The target was glutaredoxin 2 from Nitrosomonas, or possibly one domain of it. The site lay mostly across its helices and neighboring loops, and the binder was an antibody Fv.

Target sequence: MNNRAELRKLIVYGREGCHLCEDMIASLGDLQKEFRFEFVVINIDKDENLTRLYNERVPVLFAVKEKKELCHYFLDLEAFNAYLA

Starting design: VH: EVQLLESGGGLVQPGGSLRLSCAASGFTFSDYVMSWVRQAPGKGLEWVSSIMPRTGATYYADSVKGRFTISRDNSKNTLYLQMNSLRAEDTAVYYCARLGHGGSAGFGAFDVWGQGTTVTVSS VL: QAVLTQPASLSASPGASASLTCTLRSGLNVRYYIIYWYQQKPGSPPQYLLRYYSDFFKQQGSGVPSRFSGSKDASANAGILLISGLQSEDEADYYCMIERKTSWVFGGGTKLTVL

Computed backbone of the complex, before any changes:
Amino acid sequence: MNNRAELRKLIVYGREGCHLCEDMIASLGDLQKEFRFEFVVINIDKDENLTRLYNERVPVLFAVKEKKELCHYFLDLEAFNAYLA
Amino acid sequence: EVQLLESGGGLVQPGGSLRLSCAASGFTFSDYVMSWVRQAPGKGLEWVSSIMPRTGATYYADSVKGRFTISRDNSKNTLYLQMNSLRAEDTAVYYCARLGHGGSAGFGAFDVWGQGTTVTVSS
Amino acid sequence: QAVLTQPASLSASPGASASLTCTLRSGLNVRYYIIYWYQQKPGSPPQYLLRYYSDFFKQQGSGVPSRFSGSKDASANAGILLISGLQSEDEADYYCMIERKTSWVFGGGTKLTVL
Repeated sequence: MNNRAELRKLIVYGREGCHLCEDMIASLGDLQKEFRFEFVVINIDKDENLTRLYNERVPVLFAVKEKKELCHYFLDLEAFNAYLA
Repeated sequence: EVQLLESGGGLVQPGGSLRLSCAASGFTFSDYVMSWVRQAPGKGLEWVSSIMPRTGATYYADSVKGRFTISRDNSKNTLYLQMNSLRAEDTAVYYCARLGHGGSAGFGAFDVWGQGTTVTVSS
Repeated sequence: QAVLTQPASLSASPGASASLTCTLRSGLNVRYYIIYWYQQKPGSPPQYLLRYYSDFFKQQGSGVPSRFSGSKDASANAGILLISGLQSEDEADYYCMIERKTSWVFGGGTKLTVL
């Protein structure tokens, strides 16, 4: 039985003026039409620890409960689908 | 308006080196992933290398790792490919390609291509 | 084993339809990939046509006629490019592409002949 009732939560670590970030955010919005999840966008430039971790990696898609990166730069649909399965 | 123009191709012997250039215009070059894609005579397309915007992180096909180096100069709107230890199988037309912004549907395709520059590796 | 397999050639008549396949190797599932399609005419660089993941997640390239469309055949593990109402100008090489782990993989290409 696939339990899809639980709403999965994701973070996009990004920054202002980041075209790849805009593309990932837009893609996630479209994928919400097919998959049940929510996400928030966090601007890494508000936090020096986040900047240190992600300055060369934005955008990063991060699974909150699992505390792991799913992908960075481009949305990895294989990893995304495996996560939501 | 949006243009990519490759140069630097030529005839070289095995083991030799070449440096390709791609001049970009009509868009904010530093905001885009830039790539090299090649096509051997009578053959299909093969992705060679990509370089990320701003950070300059680089990625290579296994067939060229350790021999080719992609770089960019955002102040000159120019993409480069340094090719060392060239082999006959590197003979191809080399295209400069831009990974476009996909809008709301997501991932970009290679939406702008140059005309290509020909590299021939032959004794 | 090639990651993407396309038939080397295909022929069809003007006004008919052509269905070009792009088959993923065993171990990959077409359900989880965006399939990108490119057209290349002799002496020219490739041109982006469209991409397809699902009916809710797809894009037509700028200026690409609606007679070009994408789909998937899950039982064949394949992406499909459908070209309806074939015209002589559709005679070209067609490549599929996927993104895998920050690398880009092309199929071998299909030469479409319109006779």

Every structure here was computed, and every verdict on binding came from a prediction about the interface, not a measurement. A script chose the mutations, applying each set to the best design so far. Numbering runs sequentially along each chain rather than following an antibody scheme.

## Mutant 1: CDR-H3 and CDR-L2

The first mutant was heavy-chain G102->T / light-chain S54->T. The glycine had grazed target D23, and the serine had hydrogen-bonded to target E34. Predicted affinity worsened sharply. No reliable pose emerged, so crowding by either threonine was only a guess.

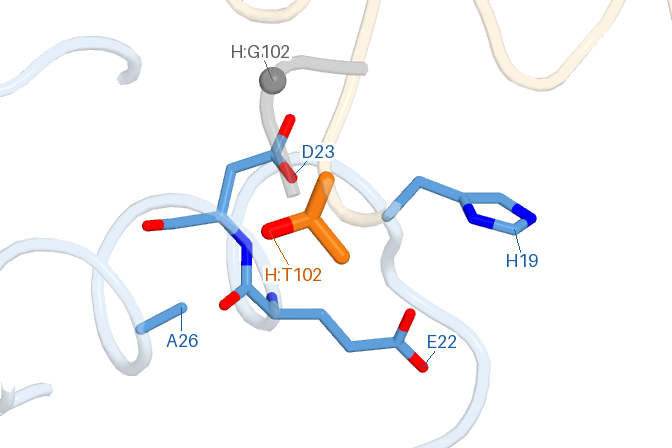
Heavy-chain G102->T laid onto the earlier pose, with the old residue gray, the new one orange, and target H19, E22, D23 and A26 blue. Only one of the repeated predictions is pictured each time, with dashes for its possible hydrogen bonds; the discussion ignores those that don't recur across predictions.

## Mutant 2: CDR-H3 and CDR-L1

Next came heavy-chain G106->L / light-chain Y32->H. The glycine backbone had hydrogen-bonded to target S27, while the tyrosine rested against target N81. It would seem that the pair left predicted affinity lower. The binder could not be placed with confidence, and neither mutation could be singled out.

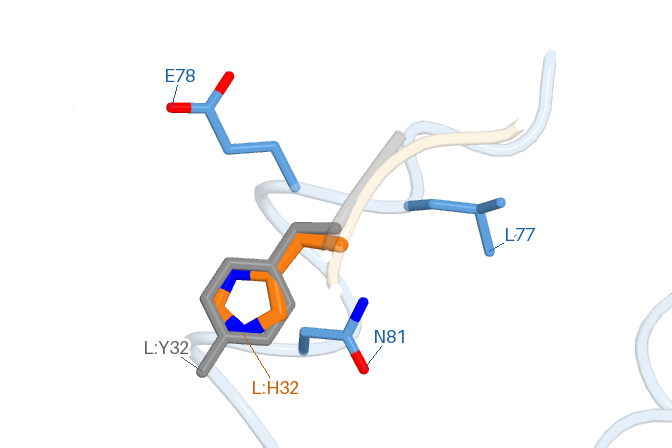
Light-chain Y32->H beside target L77, E78 and N81.

## Mutant 3: Across three loops

This mutant combined heavy-chain G103->K with light-chain Y33->F / I34->L / F56->G. On the target, the glycine had brushed D23 and A26, the tyrosine had hydrogen-bonded to E78, the isoleucine had touched L77, and the phenylalanine had leaned on E34. The binder was predicted to be tighter than the starting design, and all four mutations were carried forward.

Light-chain G56 now hydrogen-bonded to target E34 through its backbone, light-chain L34 still met target L77, and the new lysine and phenylalanine made only glancing contact. Heavy-chain H101 and F107 settled against target D23, the latter leaving target F74 and L75. The gain belonged to the set as a whole.

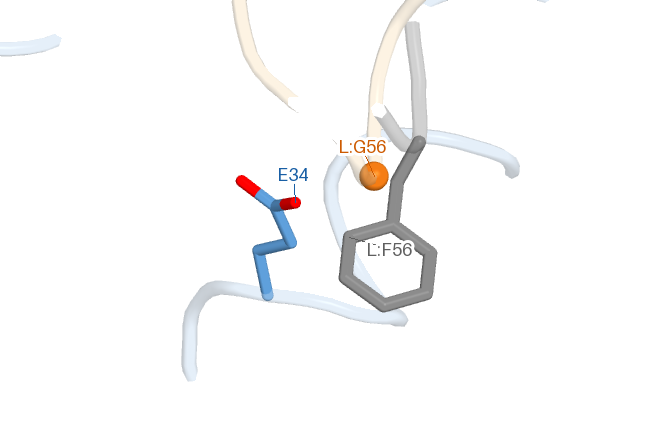
Light-chain F56->G beside target E34.

## Mutant 4: Around target F74

Heavy-chain L99->N / light-chain W104->Y replaced residues that both lay against target F74. Predicted affinity fell steeply, and no dependable pose remained. More polar side chains may have been poorer partners for that nonpolar ring, though their separate effects were unknown.

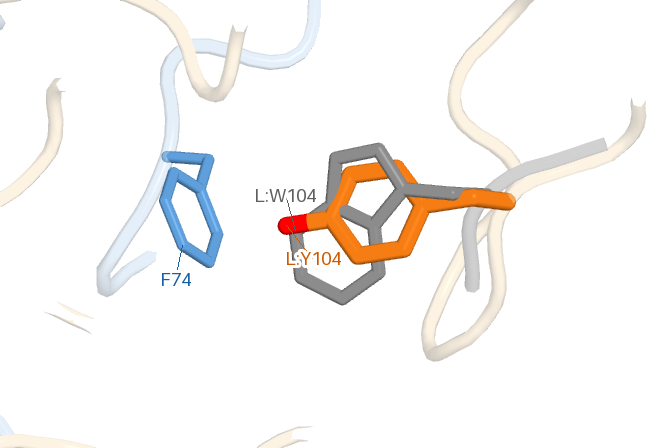
Light-chain W104->Y laid onto the earlier pose, with target F74.

## Mutant 5: A valine and three aromatics

Heavy-chain V33->W came with light-chain Y32->L / Y53->M / W104->M. In order, the old residues had touched target L20, the E78 and N81 pair, L77, and F74. These mutations appeared to leave predicted affinity far lower. With no trustworthy pose, added bulk at one position could not be separated from lost rings at the others.

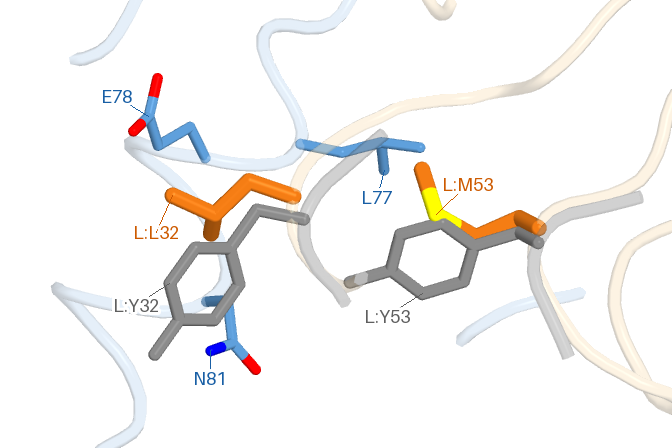
Light-chain Y32->L / Y53->M laid onto the earlier pose, with target L77, E78 and N81.

## Mutant 6: Acid to amide

Light-chain E99->Q changed a glutamate that sat against target F74. The modelled binder was much tighter than the best design so far, and the mutation was kept.

Glutamine held the same contact. Burying a charge beside a nonpolar ring is costly, so a neutral side chain of similar shape probably eased that penalty. The contacts at target H19 also rearranged: heavy-chain Y32 moved against it, and a backbone hydrogen bond from heavy-chain D31 replaced side-chain bonds from heavy-chain D31 and H101.

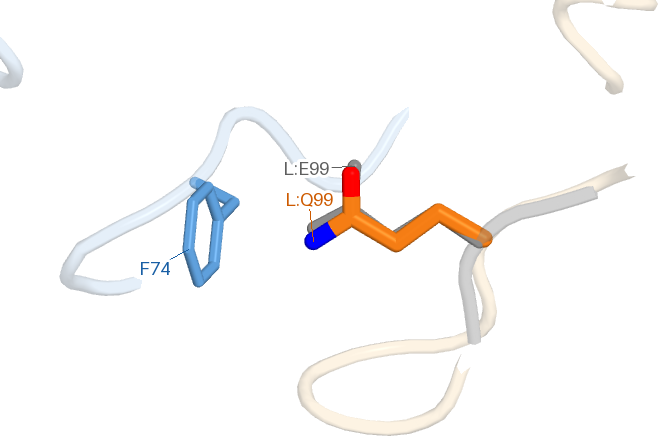
Light-chain E99->Q beside target F74.

## Mutant 7: CDR-H1 and CDR-L3

In heavy-chain Y32->H / light-chain Q99->R, the outgoing residues had touched target H19 and F74, respectively. Computed affinity worsened.

The histidine found no lasting contact, and heavy-chain D31 lost its backbone bond to target H19. Arginine still met target F74 and added a hydrogen bond to the backbone of target L75. Returning a charge to this spot, or loosening the hold on target H19, may have outweighed that bond.

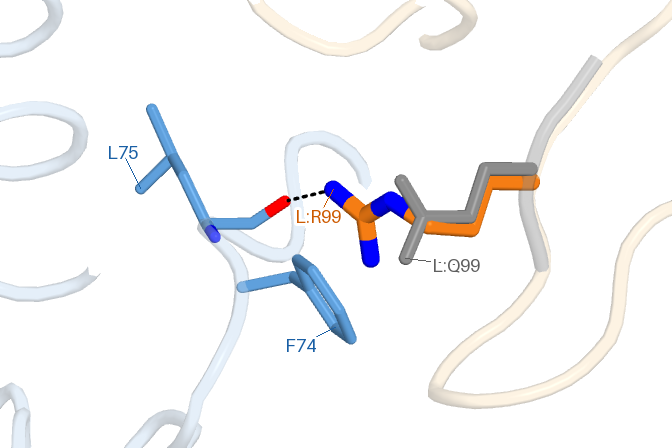
Light-chain Q99->R beside target F74 and L75.

## Mutant 8: Histidine to leucine

Heavy-chain H101->L replaced a residue that both touched and hydrogen-bonded to target H19, E22 and D23. It would seem that this left predicted affinity much lower.

Leucine still reached target H19 and D23 but made no hydrogen bonds. Target H19 also lost its contact with heavy-chain Y32 and its bond to the heavy-chain D31 backbone. A greasy side chain probably screened this polar patch from water while offering nothing in return.

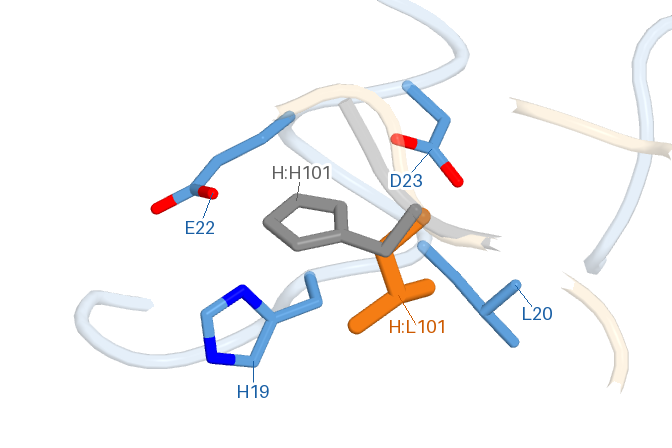
Heavy-chain H101->L among target H19, L20, E22 and D23.

## Mutant 9: Methionine to glutamate

Heavy-chain M52->E altered a side chain lying across target Y73 and F74. The binder was expected to be far looser than the best design so far. Glutamate kept only the tyrosine contact, and the hold on target H19 and L20 thinned. A carboxylate likely suited the aromatic pair much less than flexible, nonpolar methionine.

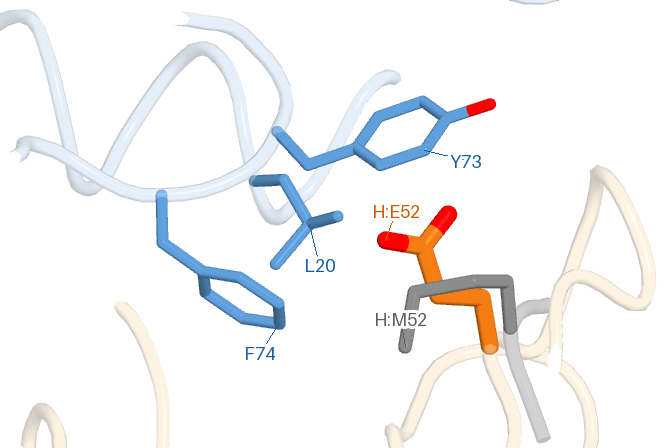
Heavy-chain M52->E with target L20, Y73 and F74.

## Mutant 10: Rings to aliphatic side chains

Heavy-chain F107->A / light-chain Y32->I removed one ring from beside target D23 and another from target E78 and N81. Predicted affinity improved, and both mutations were carried forward.

Alanine only skimmed target D23, while isoleucine kept the tyrosine's partners. Heavy-chain V33 regained target F74, the light-chain G56 backbone bonded to target K33, and heavy-chain H101 left target E22 and bonded to the target H19 side chain. Less bulk may have let the loops settle, but neither mutation was tested alone.

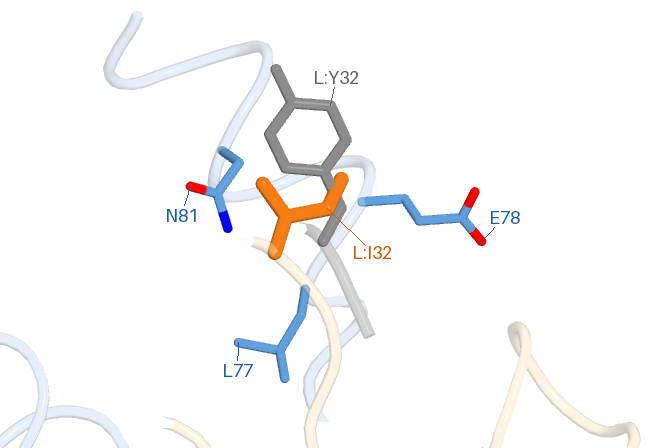
Light-chain Y32->I beside target L77, E78 and N81.

## Mutant 11: Glutamine to isoleucine

Light-chain Q99->I swapped the glutamine next to target F74 for a branched hydrocarbon. This appeared to leave computed affinity lower. Isoleucine made no consistent contact, and heavy-chain V33 also lost the ring. Neutrality alone was apparently not enough, and glutamine's reach probably mattered too.

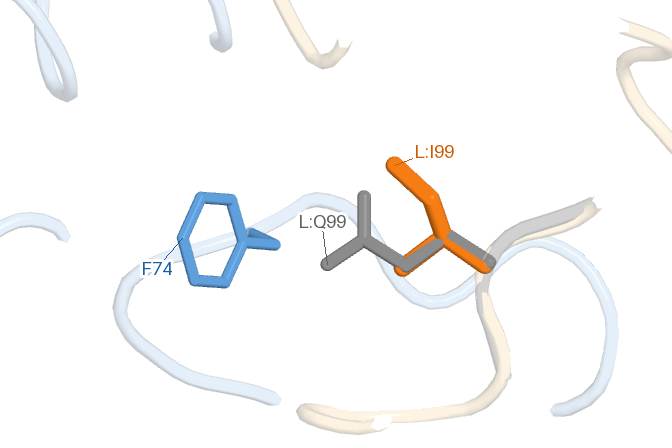
Light-chain Q99->I near target F74.

## Mutant 12: CDR-H2 and CDR-L2

Before heavy-chain Y59->K / light-chain F57->Y, the tyrosine had rested on target Y73 and the phenylalanine on target S27, D30 and L31. The modelled binder was looser than the best design so far.

Both replacements kept those partners, and the new hydroxyl bonded to target S27. However, heavy-chain T55 lost its hydrogen bond to target Y73, so a poorer fit around that ring was one possible cause.

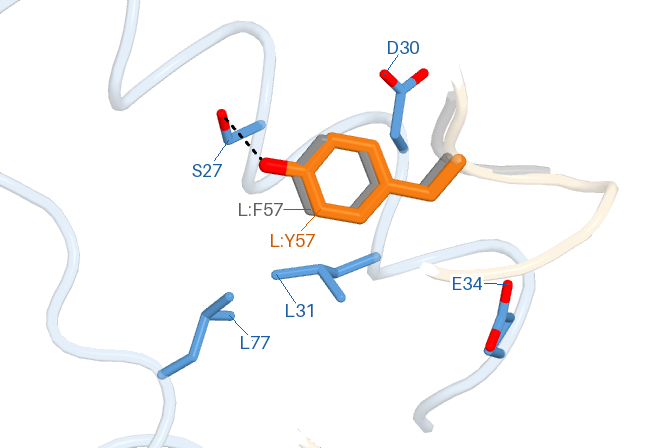
Light-chain F57->Y with target S27, D30, L31, E34 and L77.

## Mutant 13: CDR-H1 and CDR-L2

Heavy-chain S30->N / light-chain G56->F changed a serine with no regular target contact and a glycine whose backbone bonded to target K33. Predicted affinity was roughly maintained, and the mutant was set aside.

Asparagine stayed unengaged, while the restored phenylalanine lay against target K33 and E34. Its packing may have made up for the lost hydrogen bond.

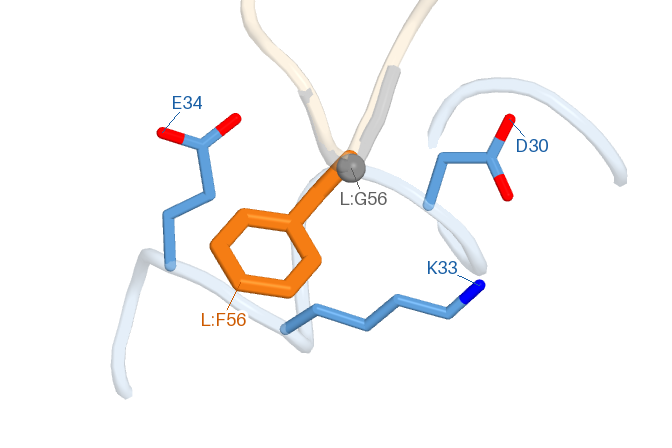
Light-chain G56->F beside target D30, K33 and E34.

## Mutant 14: Arginine to tryptophan

Heavy-chain R54->W removed a positive charge close to the likewise positive target R15. It would seem that this left predicted affinity about where it was, so arginine stayed. Tryptophan found no stable partner, and any repulsion it relieved was probably minor.

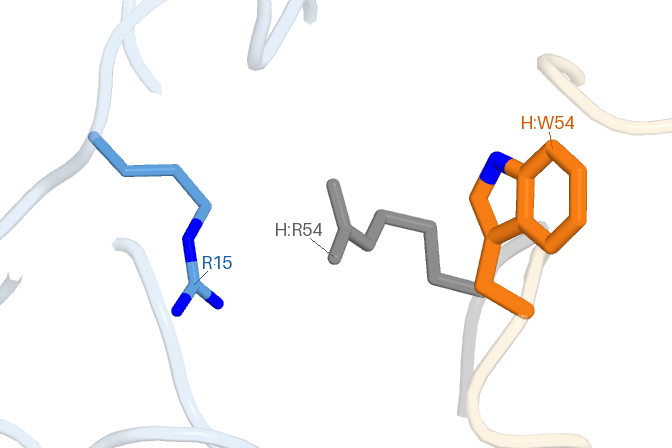
Heavy-chain R54->W near target R15.

## Mutant 15: Histidine to glycine

Heavy-chain H101->G deleted a side chain that now touched and hydrogen-bonded to target H19. The binder was predicted to be on par with the best design so far, and the mutation was not kept.

Glycine hardly reached that residue, but heavy-chain G102 bonded to it backbone to backbone, and light-chain R51 formed a salt bridge with target D23. Glycine may have left room for substitute polar contacts where leucine had not, although the two were tried in different backgrounds.

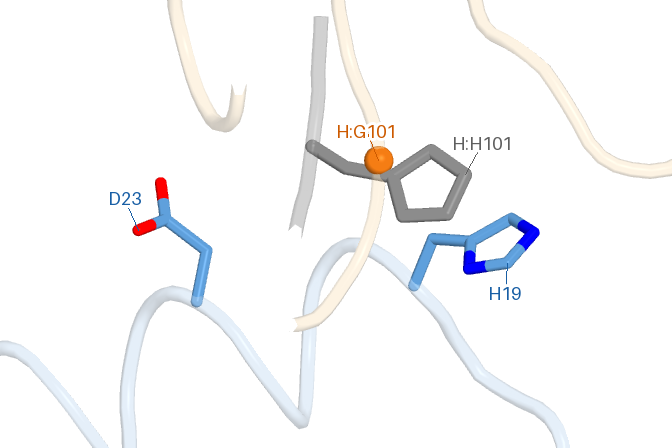
Heavy-chain H101->G beside target H19 and D23.

## Mutant 16: Isoleucine to threonine

Light-chain I32->T shrank the residue lying against target E78 and N81. Computed affinity held about steady, and isoleucine was retained. Threonine touched only the asparagine, suggesting that contact with the glutamate from this position was dispensable.

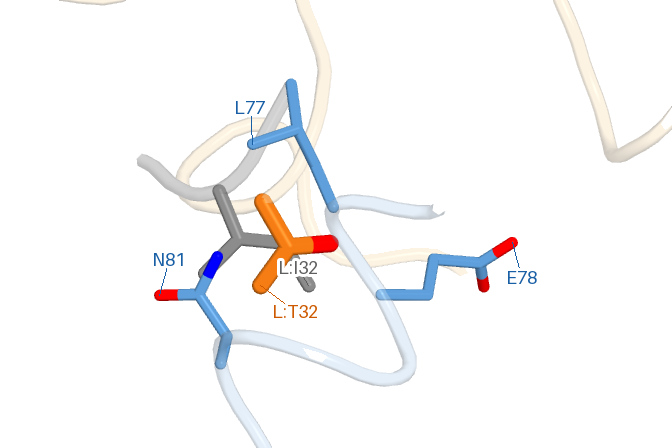
Light-chain I32->T beside target L77, E78 and N81.

## Mutant 17: Across four loops

Heavy-chain T55->H / L99->M joined light-chain I32->Y / T102->W. The heavy-chain threonine had touched target E56 and bonded to target Y73. The leucine and the light-chain threonine had met target F74, and the isoleucine target E78 and N81. Together they seemed to leave predicted affinity about unchanged, and none was adopted.

Methionine and tyrosine preserved the old contacts. Tryptophan spread over target H72, Y73 and F74, bonding to the backbone of the first, while the new histidine lost threonine's hydrogen bond. Gains and losses may have cancelled.

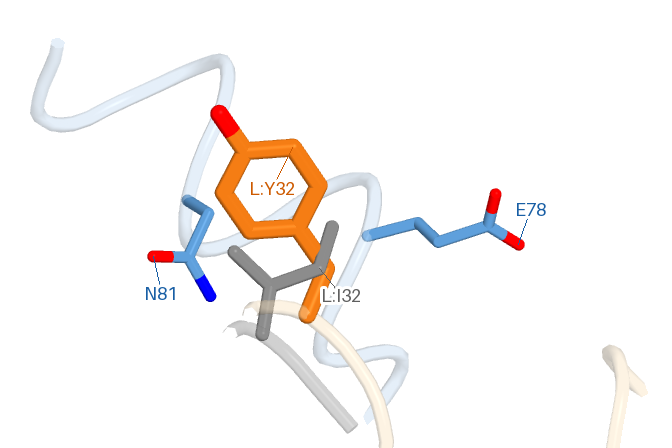
Light-chain I32->Y beside target E78 and N81.

## Mutant 18: CDR-L2 and CDR-L3

This mutant was light-chain Y53->L / S54->R / G56->A / K101->E. On the target, the tyrosine had touched L31 and L77 and bonded to N81, the serine had bonded to E34, the glycine backbone had bonded to K33, and the lysine had formed a salt bridge with D76. The modelled binder was far looser than the best design so far.

The pose shifted. Arginine gained a salt bridge to target E34, but leucine kept only target L77, alanine had no lasting contact, and glutamate faced the negative target D76. Repulsion and the missing tyrosine were both plausible causes.

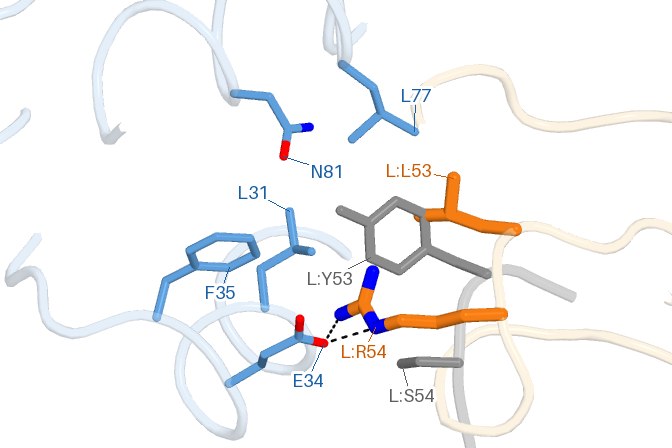
Light-chain Y53->L / S54->R with target L31, E34, F35, L77 and N81.

## What the predictions favored

The overall best was mutant 10, with a confidently modelled interface and far better predicted binding than the start. It carried heavy-chain G103->K / F107->A and light-chain Y32->I / Y33->F / I34->L / F56->G / E99->Q.

Final design: VH: EVQLLESGGGLVQPGGSLRLSCAASGFTFSDYVMSWVRQAPGKGLEWVSSIMPRTGATYYADSVKGRFTISRDNSKNTLYLQMNSLRAEDTAVYYCARLGHGKSAGAGAFDVWGQGTTVTVSS VL: QAVLTQPASLSASPGASASLTCTLRSGLNVRIFLIYWYQQKPGSPPQYLLRYYSDGFKQQGSGVPSRFSGSKDASANAGILLISGLQSEDEADYYCMIQRKTSWVFGGGTKLTVL

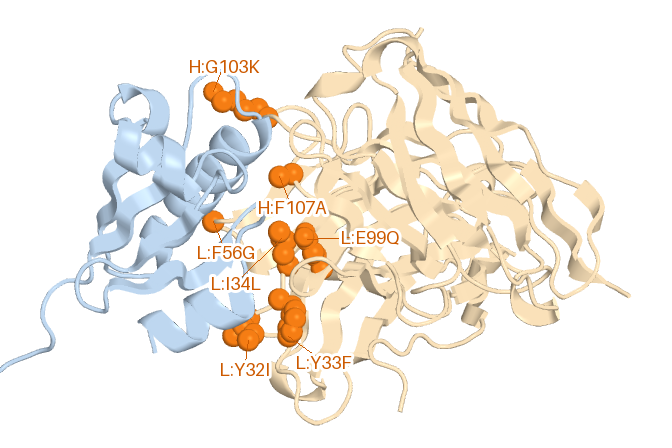
The final complex, with the target pale blue, the binder pale orange, and side chains that differ from the start as orange spheres.

The predictions favored an uncharged, largely nonpolar surround for target Y73 and F74, built from heavy-chain V33, M52, Y59 and L99 and light-chain Q99, T102 and W104. The clearest single gain came at light-chain 99, where a long, neutral amide beat glutamate and also outdid isoleucine.

Around that core, they favored polar partners: heavy-chain H101 and G102 for target H19 and D23, light-chain S54 for target E34, and positive light-chain R100 and K101 for target E78 and D76. The light-chain Y53 and F57 rings covered target L31, with the tyrosine also reaching target L77 and N81. Most of these roles rested on modelled contacts or combined mutations, so they were less certain. Heavy-chain 54 and light-chain 32 and 56 accepted quite different side chains.

The predictions argued against acids beside the aromatic pair and against leucine at heavy-chain 101, even though glycine was tolerated there. More tentatively, they disfavored enlarging heavy-chain G102 or G106, replacing light-chain Y53 or W104, and placing a negative charge opposite target D76.